Q: What chemical problem does this site pose?

A: The target, a putative pre-16S rRNA nuclease from Eubacteriales, mixes acidic helices with nonpolar side chains and a short stretch of strand. A binder must cover the greasy parts without stranding polar groups. All structures here, and all verdicts on binding, are computed rather than measured.

Q: These are the sequences.

Target: MKYIGLDYGSKTVGVALSDPTGKLAHGVEIVRRENEKRLRRTCARIESIIVDSKVDEVVVGLPLNMDGSEGERAEKARAFADMIGRRTGLPIHMIDERLTTVEADEIMDANEIVDRRERKDRVDSIAAAIILQDYINSLEN

Starting binder, with three helices: MKKLSADEKFALKRLARNFKLIVAVYRENPSPEVFQALRYFYGGGSKDFKNPEEVIAFMESVVEKIEKELAAQ

In silico complex, binder last:
């Protein structure tokens, strides 16, 4: 089973893939776009990764408000996930990402990444891998 | 005295569990591709991990740090 993890943002999508065993997540790429509305090239790139890597299922982060409610960010993430699902025909799984920042901060602290600019640049690349790994680990028995 | 919120405790417990599972799975099925990914996304930054043992040691040290911090709560 091959999974892709997507961290949808306003101008970026963080991309992670599962390894050949389907048990480990790793980051692949940050797909950048000029503005929020220019999604067509972004979706095309993600679809090419899906085809090239023979992905079976898609995992997308759901940026809930901290009270658990869905706001504008969550609505846009769901719309993005729906678009990928329609274009690929693959199952879509949404994963609550409210707390991934805590995990990313702990990882960056342990790596002694203390510079604010570097941390901001790295949080997106770490988040996609965390989202996918959390999903994969929820499947373990 | 450093206090963690309930949400912070949950996230740290999840991270420690995930790292334990990653280490166990990787030891069972090592590959160079996965090593590079783990090195870059979980252990990158200022650390220069030269081999899988160093990445595993780093991930286990993160688990140990988390578990000590949670026990102090």
């Amino acid at each position: 089973m091959k999974y892709i993890g997507l961290d949808y943002g306003s101008k970026t999508v963080g991309v992670a893939l599962s390894d050949p065993t389907g048990k480990l997540a790793h980051g692949v790429e940050i797909v950048r776009r000029e503005n929020e509305k220019r999604l067509r090239r972004t979706c095309a790139r993600i679809e090419s990764i899906i085809v090239d890597s023979k992905v079976d299922e898609v995992v997308v982060g759901l940026p809930l408000n901290m009270d658990g409610s869905e706001g504008e960010r969550a609505e846009k993430a769901r719309a993005f996930a729906d678009m990928i699902g329609r274009r690929t025909g693959l199952p879509i799984h949404m994963i609550d990402e409210r707390l991934t920042t805590v995990e990313a901060d702990e990882i960056m602290d342990a790596n002694e990444i203390v510079d604010r600019r570097e941390r901001k640049d790295r949080v997106d690349s770490i988040a996609a891998a965390i989202i996918l790994q959390d999903y994969i680990n929820s499947l373990e028995n | 005295m450093k206090k963690l919120s309930a949400d912070e405790k949950f996230a740290l417990k999840r991270l420690a569990r995930n790292f334990k599972l990653i280490v166990a799975v990787y030891r069972e099925n090592p590959s160079p591709e996965v090593f590079q990914a783990l090195r870059y996304f979980y252990g990158g930054g200022s650390k220069d991990f030269k081999n899988p043992e160093e990445v595993i040691a780093f991930m286990e040290s993160v688990v140990e740090k988390i578990e000590k911090e949670l026990a102090a709560q």

How do the rounds work?

A: Each makes changes to the binder and compares the result with the template, the best design so far.

Q: Binder L15 touches target E103, E106 and I107; F41 touches G27 and S125; K47 touches N111 and pairs with E112. Is predicted binding diminished by L15->V + F41->L + K47->L?

A: Yes, diminished. No reliable pose emerges, so the contacts cannot explain why.

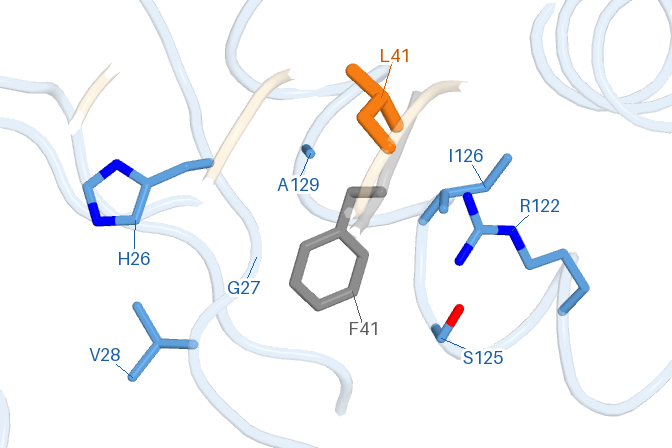
F41->L near target H26, G27 and I126, with the old side chain gray, the new orange and the target blue. Here and below, any dashes link polar atoms that lie close in one sampled model; the description keeps to bonds found in a majority of the models.

Q: Binder D7 rests on target L99, while Y42 meets I107 and, through a backbone hydrogen bond, N111. How does D7->F + L15->H + Y42->S compare with the template?

A: Its predicted affinity falls short. F7 adds target M66 and R98, and H15 keeps leucine's neighbors, but S42 loses I107. Poorer nonpolar cover of I107 may contribute.

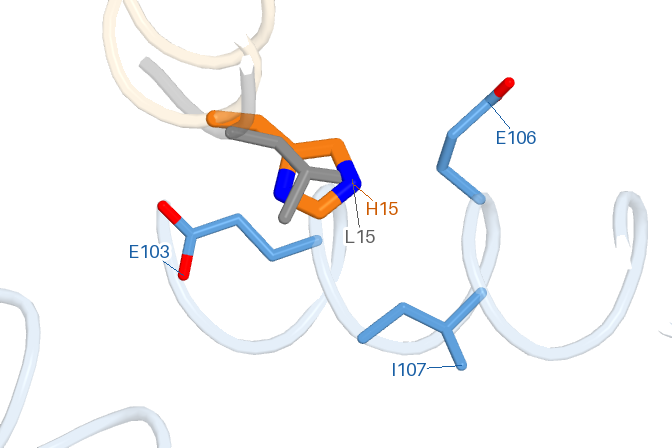
L15->H beside target E103, E106 and I107.

Q: Binder L21 lies against target N137, and F58 against A110 and N111. Does L21->S + F41->L + F58->Y sacrifice strength?

A: Yes, predicted strength drops. L41 reaches target H26, I126 and A129, and Y58 hydrogen-bonds to N111, but S21 only grazes N137. Shrinking two nonpolar side chains may outweigh those gains.

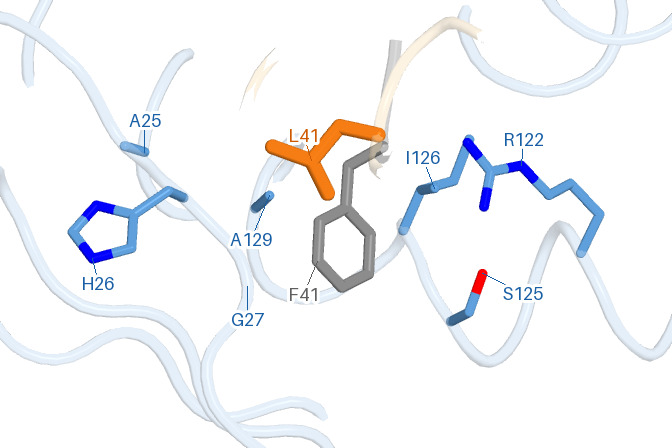
F41->L near target H26, I126 and A129.

Q: Does L15->H + F41->R, at the contacts with target I107 and G27, compromise recognition?

A: Yes, severely in the prediction, with no dependable pose. Both replacements are more polar and may be costly to bury.

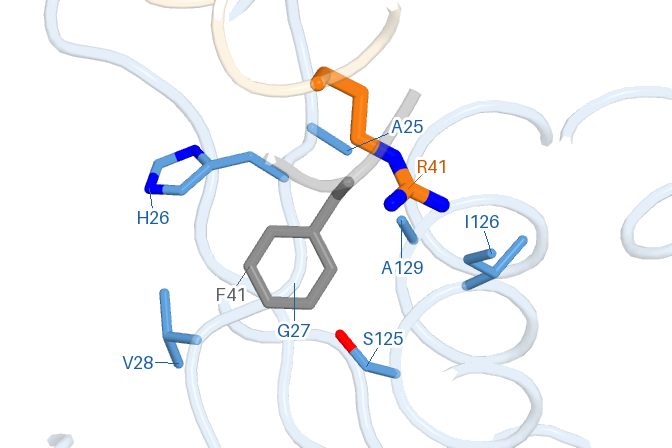
F41->R near target G27, I126 and A129.

Q: Binder Y40 only brushes target R122. Where does Y40->F + F41->W + F58->H stand, given the contacts of F41 with target G27 and F58 with N111?

A: Far ahead in predicted binding, and it becomes the template. F40 settles on target H26, G27, I126 and A129. W41 packs against A25, I107, A129, I130 and Q133 and hydrogen-bonds to the A25 backbone, while H58 hydrogen-bonds to N111. Tryptophan offers both a broad surface and an NH donor, which plausibly suits this spot, though the three changes share the credit.

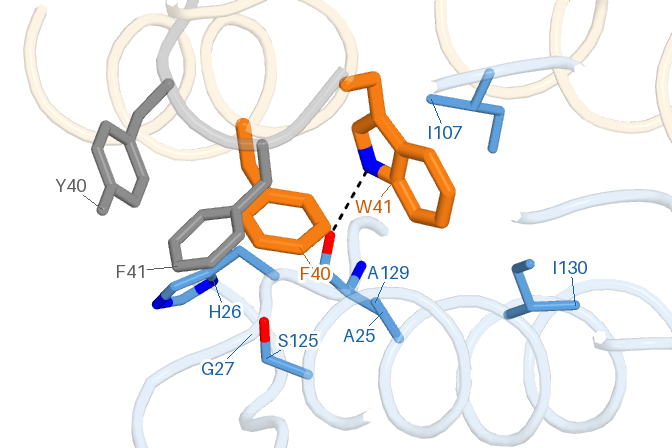
F41->W + Y40->F near target A25, I107 and A129, with the old binder laid onto the new pose.

Q: Binder N18 hydrogen-bonds to target D134 and N137, and A37 touches L24 and H26. Would N18->L + A37->V tighten or loosen the grip?

A: Tighten it, by prediction, so both are carried forward. L18 trades those bonds for packing on target Q133, and V37 puts more bulk against L24 and H26. Exposed hydrogen bonds compete with water, so nonpolar burial may be worth more here.

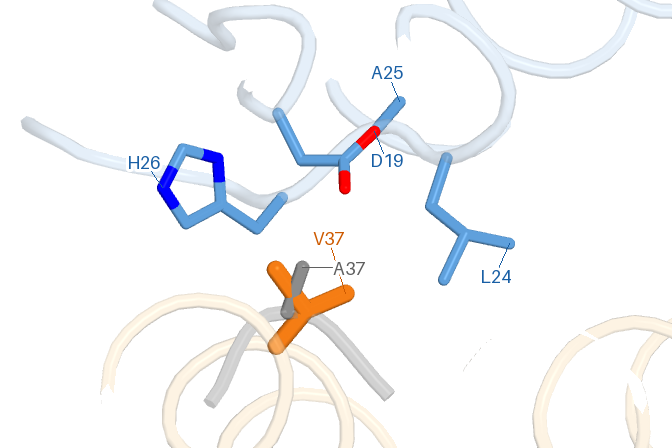
A37->V beside target L24 and H26.

Q: Binder F40 covers target H26, G27, S125, I126 and A129; G44 makes a backbone hydrogen bond to R122; H58 bonds to N111. Is binding diminished by F40->Y + G44->E + H58->F?

A: Yes, greatly, as modelled. Y40 gains hydrogen bonds to the target backbone, but E44 and F58 lose their bonds and hardly reach the target. Those losses, or the cost of burying a hydroxyl, could be responsible.

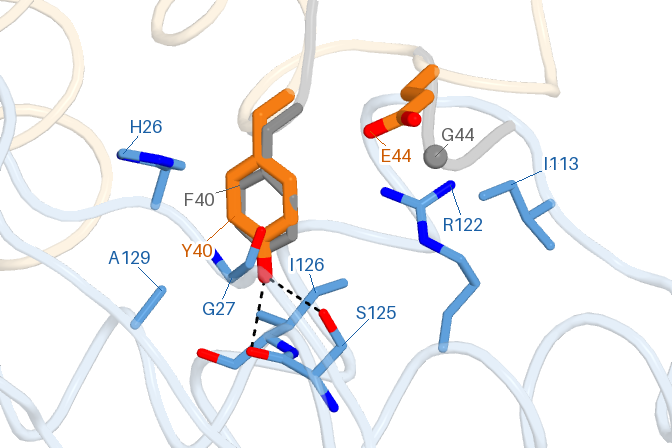
F40->Y + G44->E near target G27, R122 and S125.

Q: Binder A11 touches target V102 and E103, F40 spans strand and helix, and K47 now has no lasting partner. How does A11->L + F40->M + K47->E compare?

A: It falls far short in computed affinity. L11 shifts to target L99 and V102, E47 stays free, and M40 merely skims H26 and G27. Flexible methionine may seat poorly there.

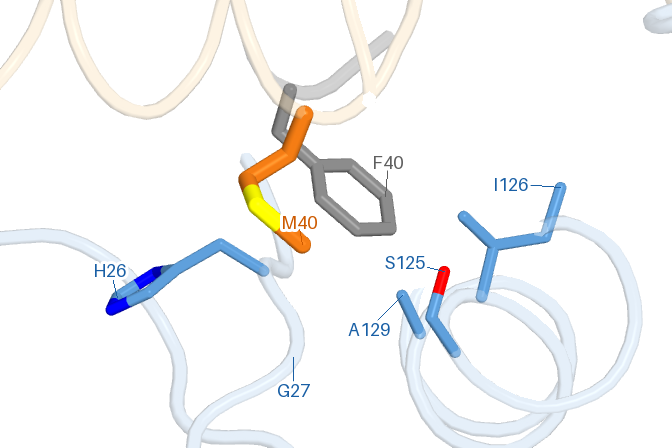
F40->M near target H26, G27 and A129.

Q: Binder V37 and F40 both lean on target H26, while D48 has no stable contact. Does V37->G + F40->Y + D48->N sacrifice strength?

A: Yes, the predicted loss is large. G37 gives up target L24, Y40 leaves I126 and A129 while hydrogen-bonding to S125 and R122, and N48 stays free. Glycine probably costs both packing and helix stability.

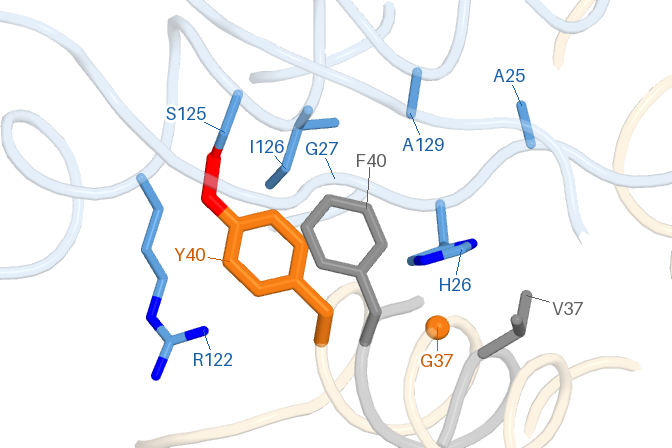
F40->Y + V37->G near target H26, R122 and S125.

Q: Binder L15 now touches target E106 and I107, Y42 keeps only its backbone bond to N111, and M59 has no firm contact. Does L15->V + Y42->K + M59->F compromise recognition?

A: No, predicted recognition improves, and this is the new template. V15 touches only target I107, K42 retains the bond, and F59 grazes N111. These contacts leave the gain unexplained. L15->V also appears in the first round, so its company or the template seems to matter.

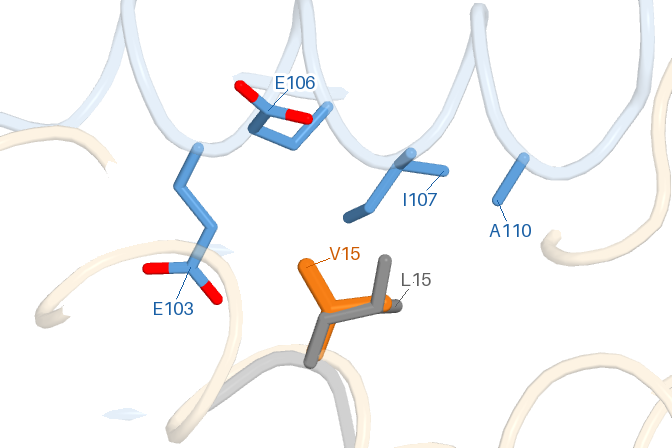
L15->V near target E106 and I107.

Q: Binder R14 forms salt bridges with target E103 and D134, L18 rests on Q133, and S46 now lacks a partner. Where does R14->K + L18->N + S46->L stand?

A: Far behind in modelled binding. K14 keeps both bridges and L46 stays free, so suspicion falls on N18, which swaps nonpolar packing for hydrogen bonds to target E103 and N137.

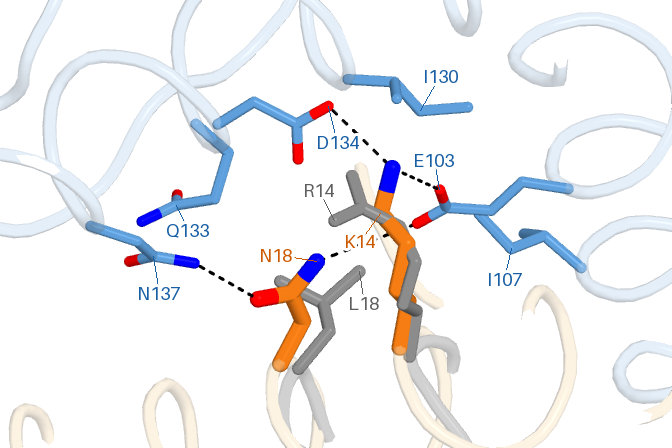
R14->K + L18->N near target E103, Q133 and D134.

Q: Binder Q36 and S46 make no lasting contact, and G44 skims target I113, E118 and R122. Would Q36->E + G44->P + S46->L tighten or loosen the grip?

A: Likely neither, by prediction, and the template stays. P44 packs on target R122 while the other two remain unengaged, suggesting tolerant positions.

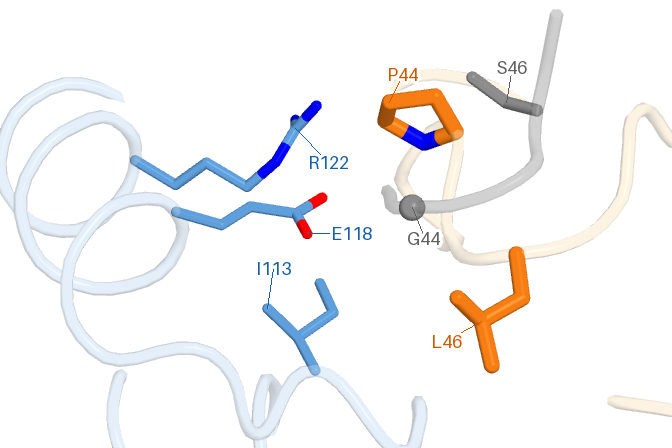
G44->P + S46->L near target I113, E118 and R122.

Q: Binder D7 touches target L99, L12 touches E106, and F40 lies across H26 and A129. Is binding diminished by D7->V + L12->F + F40->P?

A: Yes, sharply in the prediction. V7 scarcely reaches target L99, F12 stays on E106, and P40 has only a backbone bond to R122. Proline loses the ring's packing and may distort the second helix.

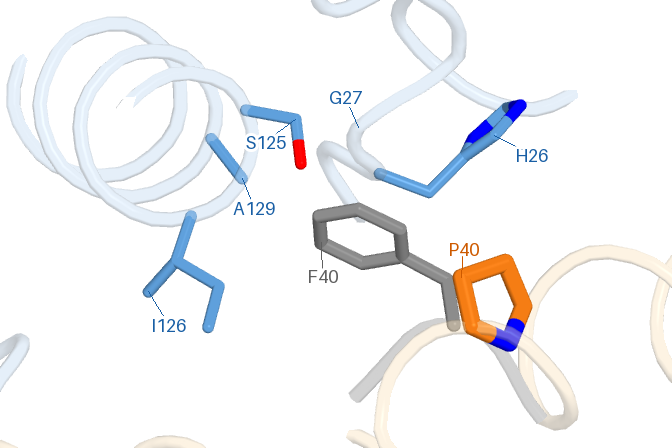
F40->P near target H26, G27 and A129.

Q: Binder A11 sits on target V102 and E103, and V37 on L24 and H26. How does A11->K + V37->R compare?

A: Predicted affinity falls short. K11 reaches target E106 and R37 reaches D19, yet neither forms a salt bridge, and binder D7 and L12 lose their contacts. Long charged side chains may crowd these positions.

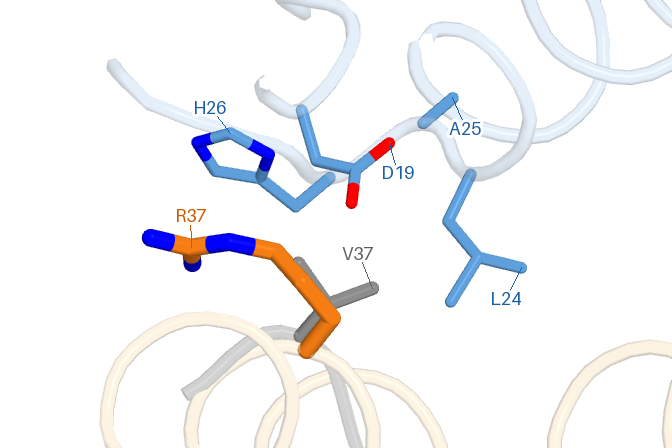
V37->R near target D19, L24 and H26.

Q: Binder R17 has no regular partner, E33 touches target P20, and F40 still spans strand and helix. Does R17->K + E33->D + F40->V sacrifice strength?

A: No, predicted strength is about preserved, and the template stays. K17 remains free, D33 keeps target P20, and V40 holds just H26 and G27. New contacts from binder F19 to target I107 and G43 to R122 may compensate. A ring at 40 appears dispensable.

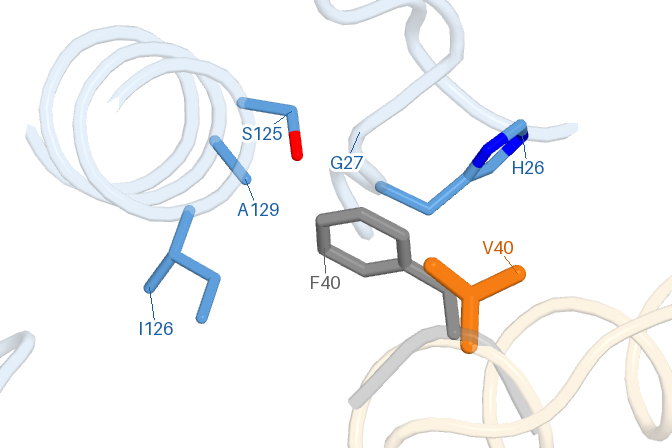
F40->V near target H26 and G27.

Q: Binder W41 bonds to the target's A25 backbone and packs on I107, A129 and I130, beside F40 on H26 and K42 bonded to N111. Does F40->Y + W41->F + K42->Y, restoring three starting residues, compromise recognition?

A: Yes, predicted recognition suffers heavily. Y42 keeps its bond, but Y40 touches only target G27, and F41 only H26 and A129. Phenylalanine lacks tryptophan's reach and NH, a likely part of the loss.

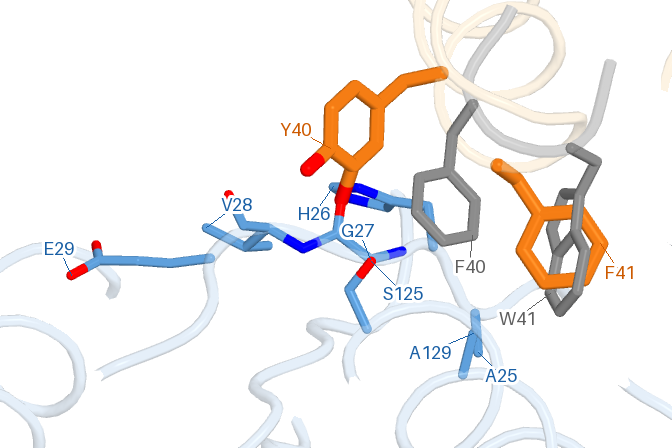
W41->F + F40->Y near target A25, H26 and A129.

Q: Binder L12 touches target E106, and R14 bridges E103 and D134. Where does L12->K + R14->K stand?

A: About level in computed binding, so the template stays. K14 keeps both bridges, and K12 adds one to target E106, perhaps too exposed to help. Since R14->K and S46->L each appear in a neutral round, L18->N looks the likeliest cause of their earlier joint setback.

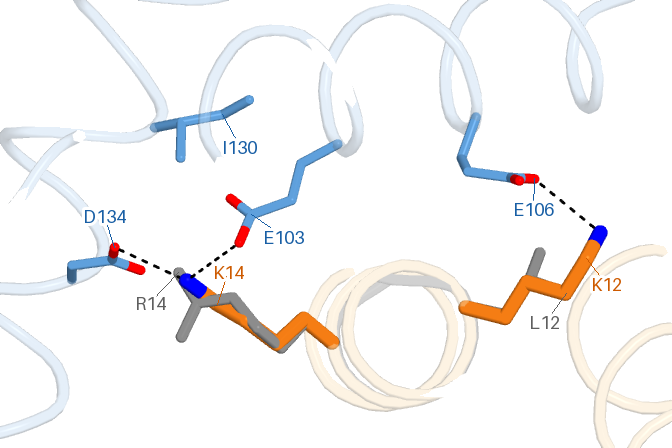
R14->K + L12->K near target E103, E106 and D134.

Q: Which design is best overall?

A: The template from the tenth round, predicted to bind far better than the start, with a confidently modelled interface. It carries L15->V + N18->L + A37->V + Y40->F + F41->W + Y42->K + F58->H + M59->F.

Final binder: MKKLSADEKFALKRVARLFKLIVAVYRENPSPEVFQVLRFWKGGGSKDFKNPEEVIAHFESVVEKIEKELAAQ

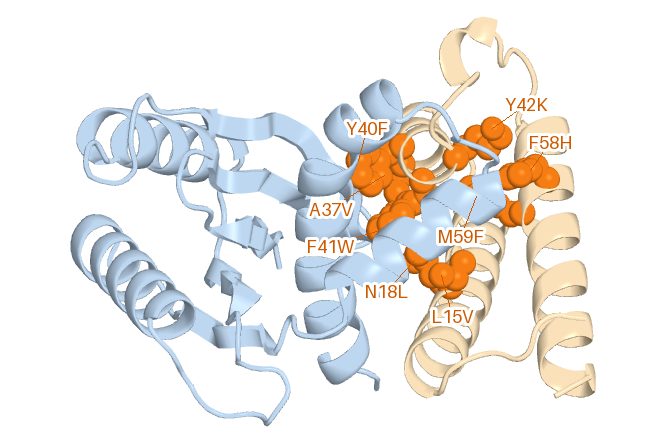
The final complex, with the target pale blue, the binder pale orange and side chains differing from the start as orange spheres.

Q: What does this target want from a binder?

A: The predictions favor a nonpolar center on the second helix: tryptophan at 41, reaching target I107, A129 and I130 and bonding to the A25 backbone; phenylalanine or valine at 40, over H26 and G27; and valine at 37, on L24. On the first helix they favor leucine at 18 against target Q133, valine at 15 on I107, alanine at 11, and arginine or lysine at 14 for E103 and D134. Histidine at 58 supplies a hydrogen bond to target N111.

They disfavor designs with tyrosine, methionine or proline at 40, leucine, phenylalanine or arginine at 41, glycine or arginine at 37, histidine at 15, asparagine at 18, or bulk at 11. Because changes always come in groups, these assignments are inferences, but extra polar contacts seldom appear to repay lost nonpolar packing.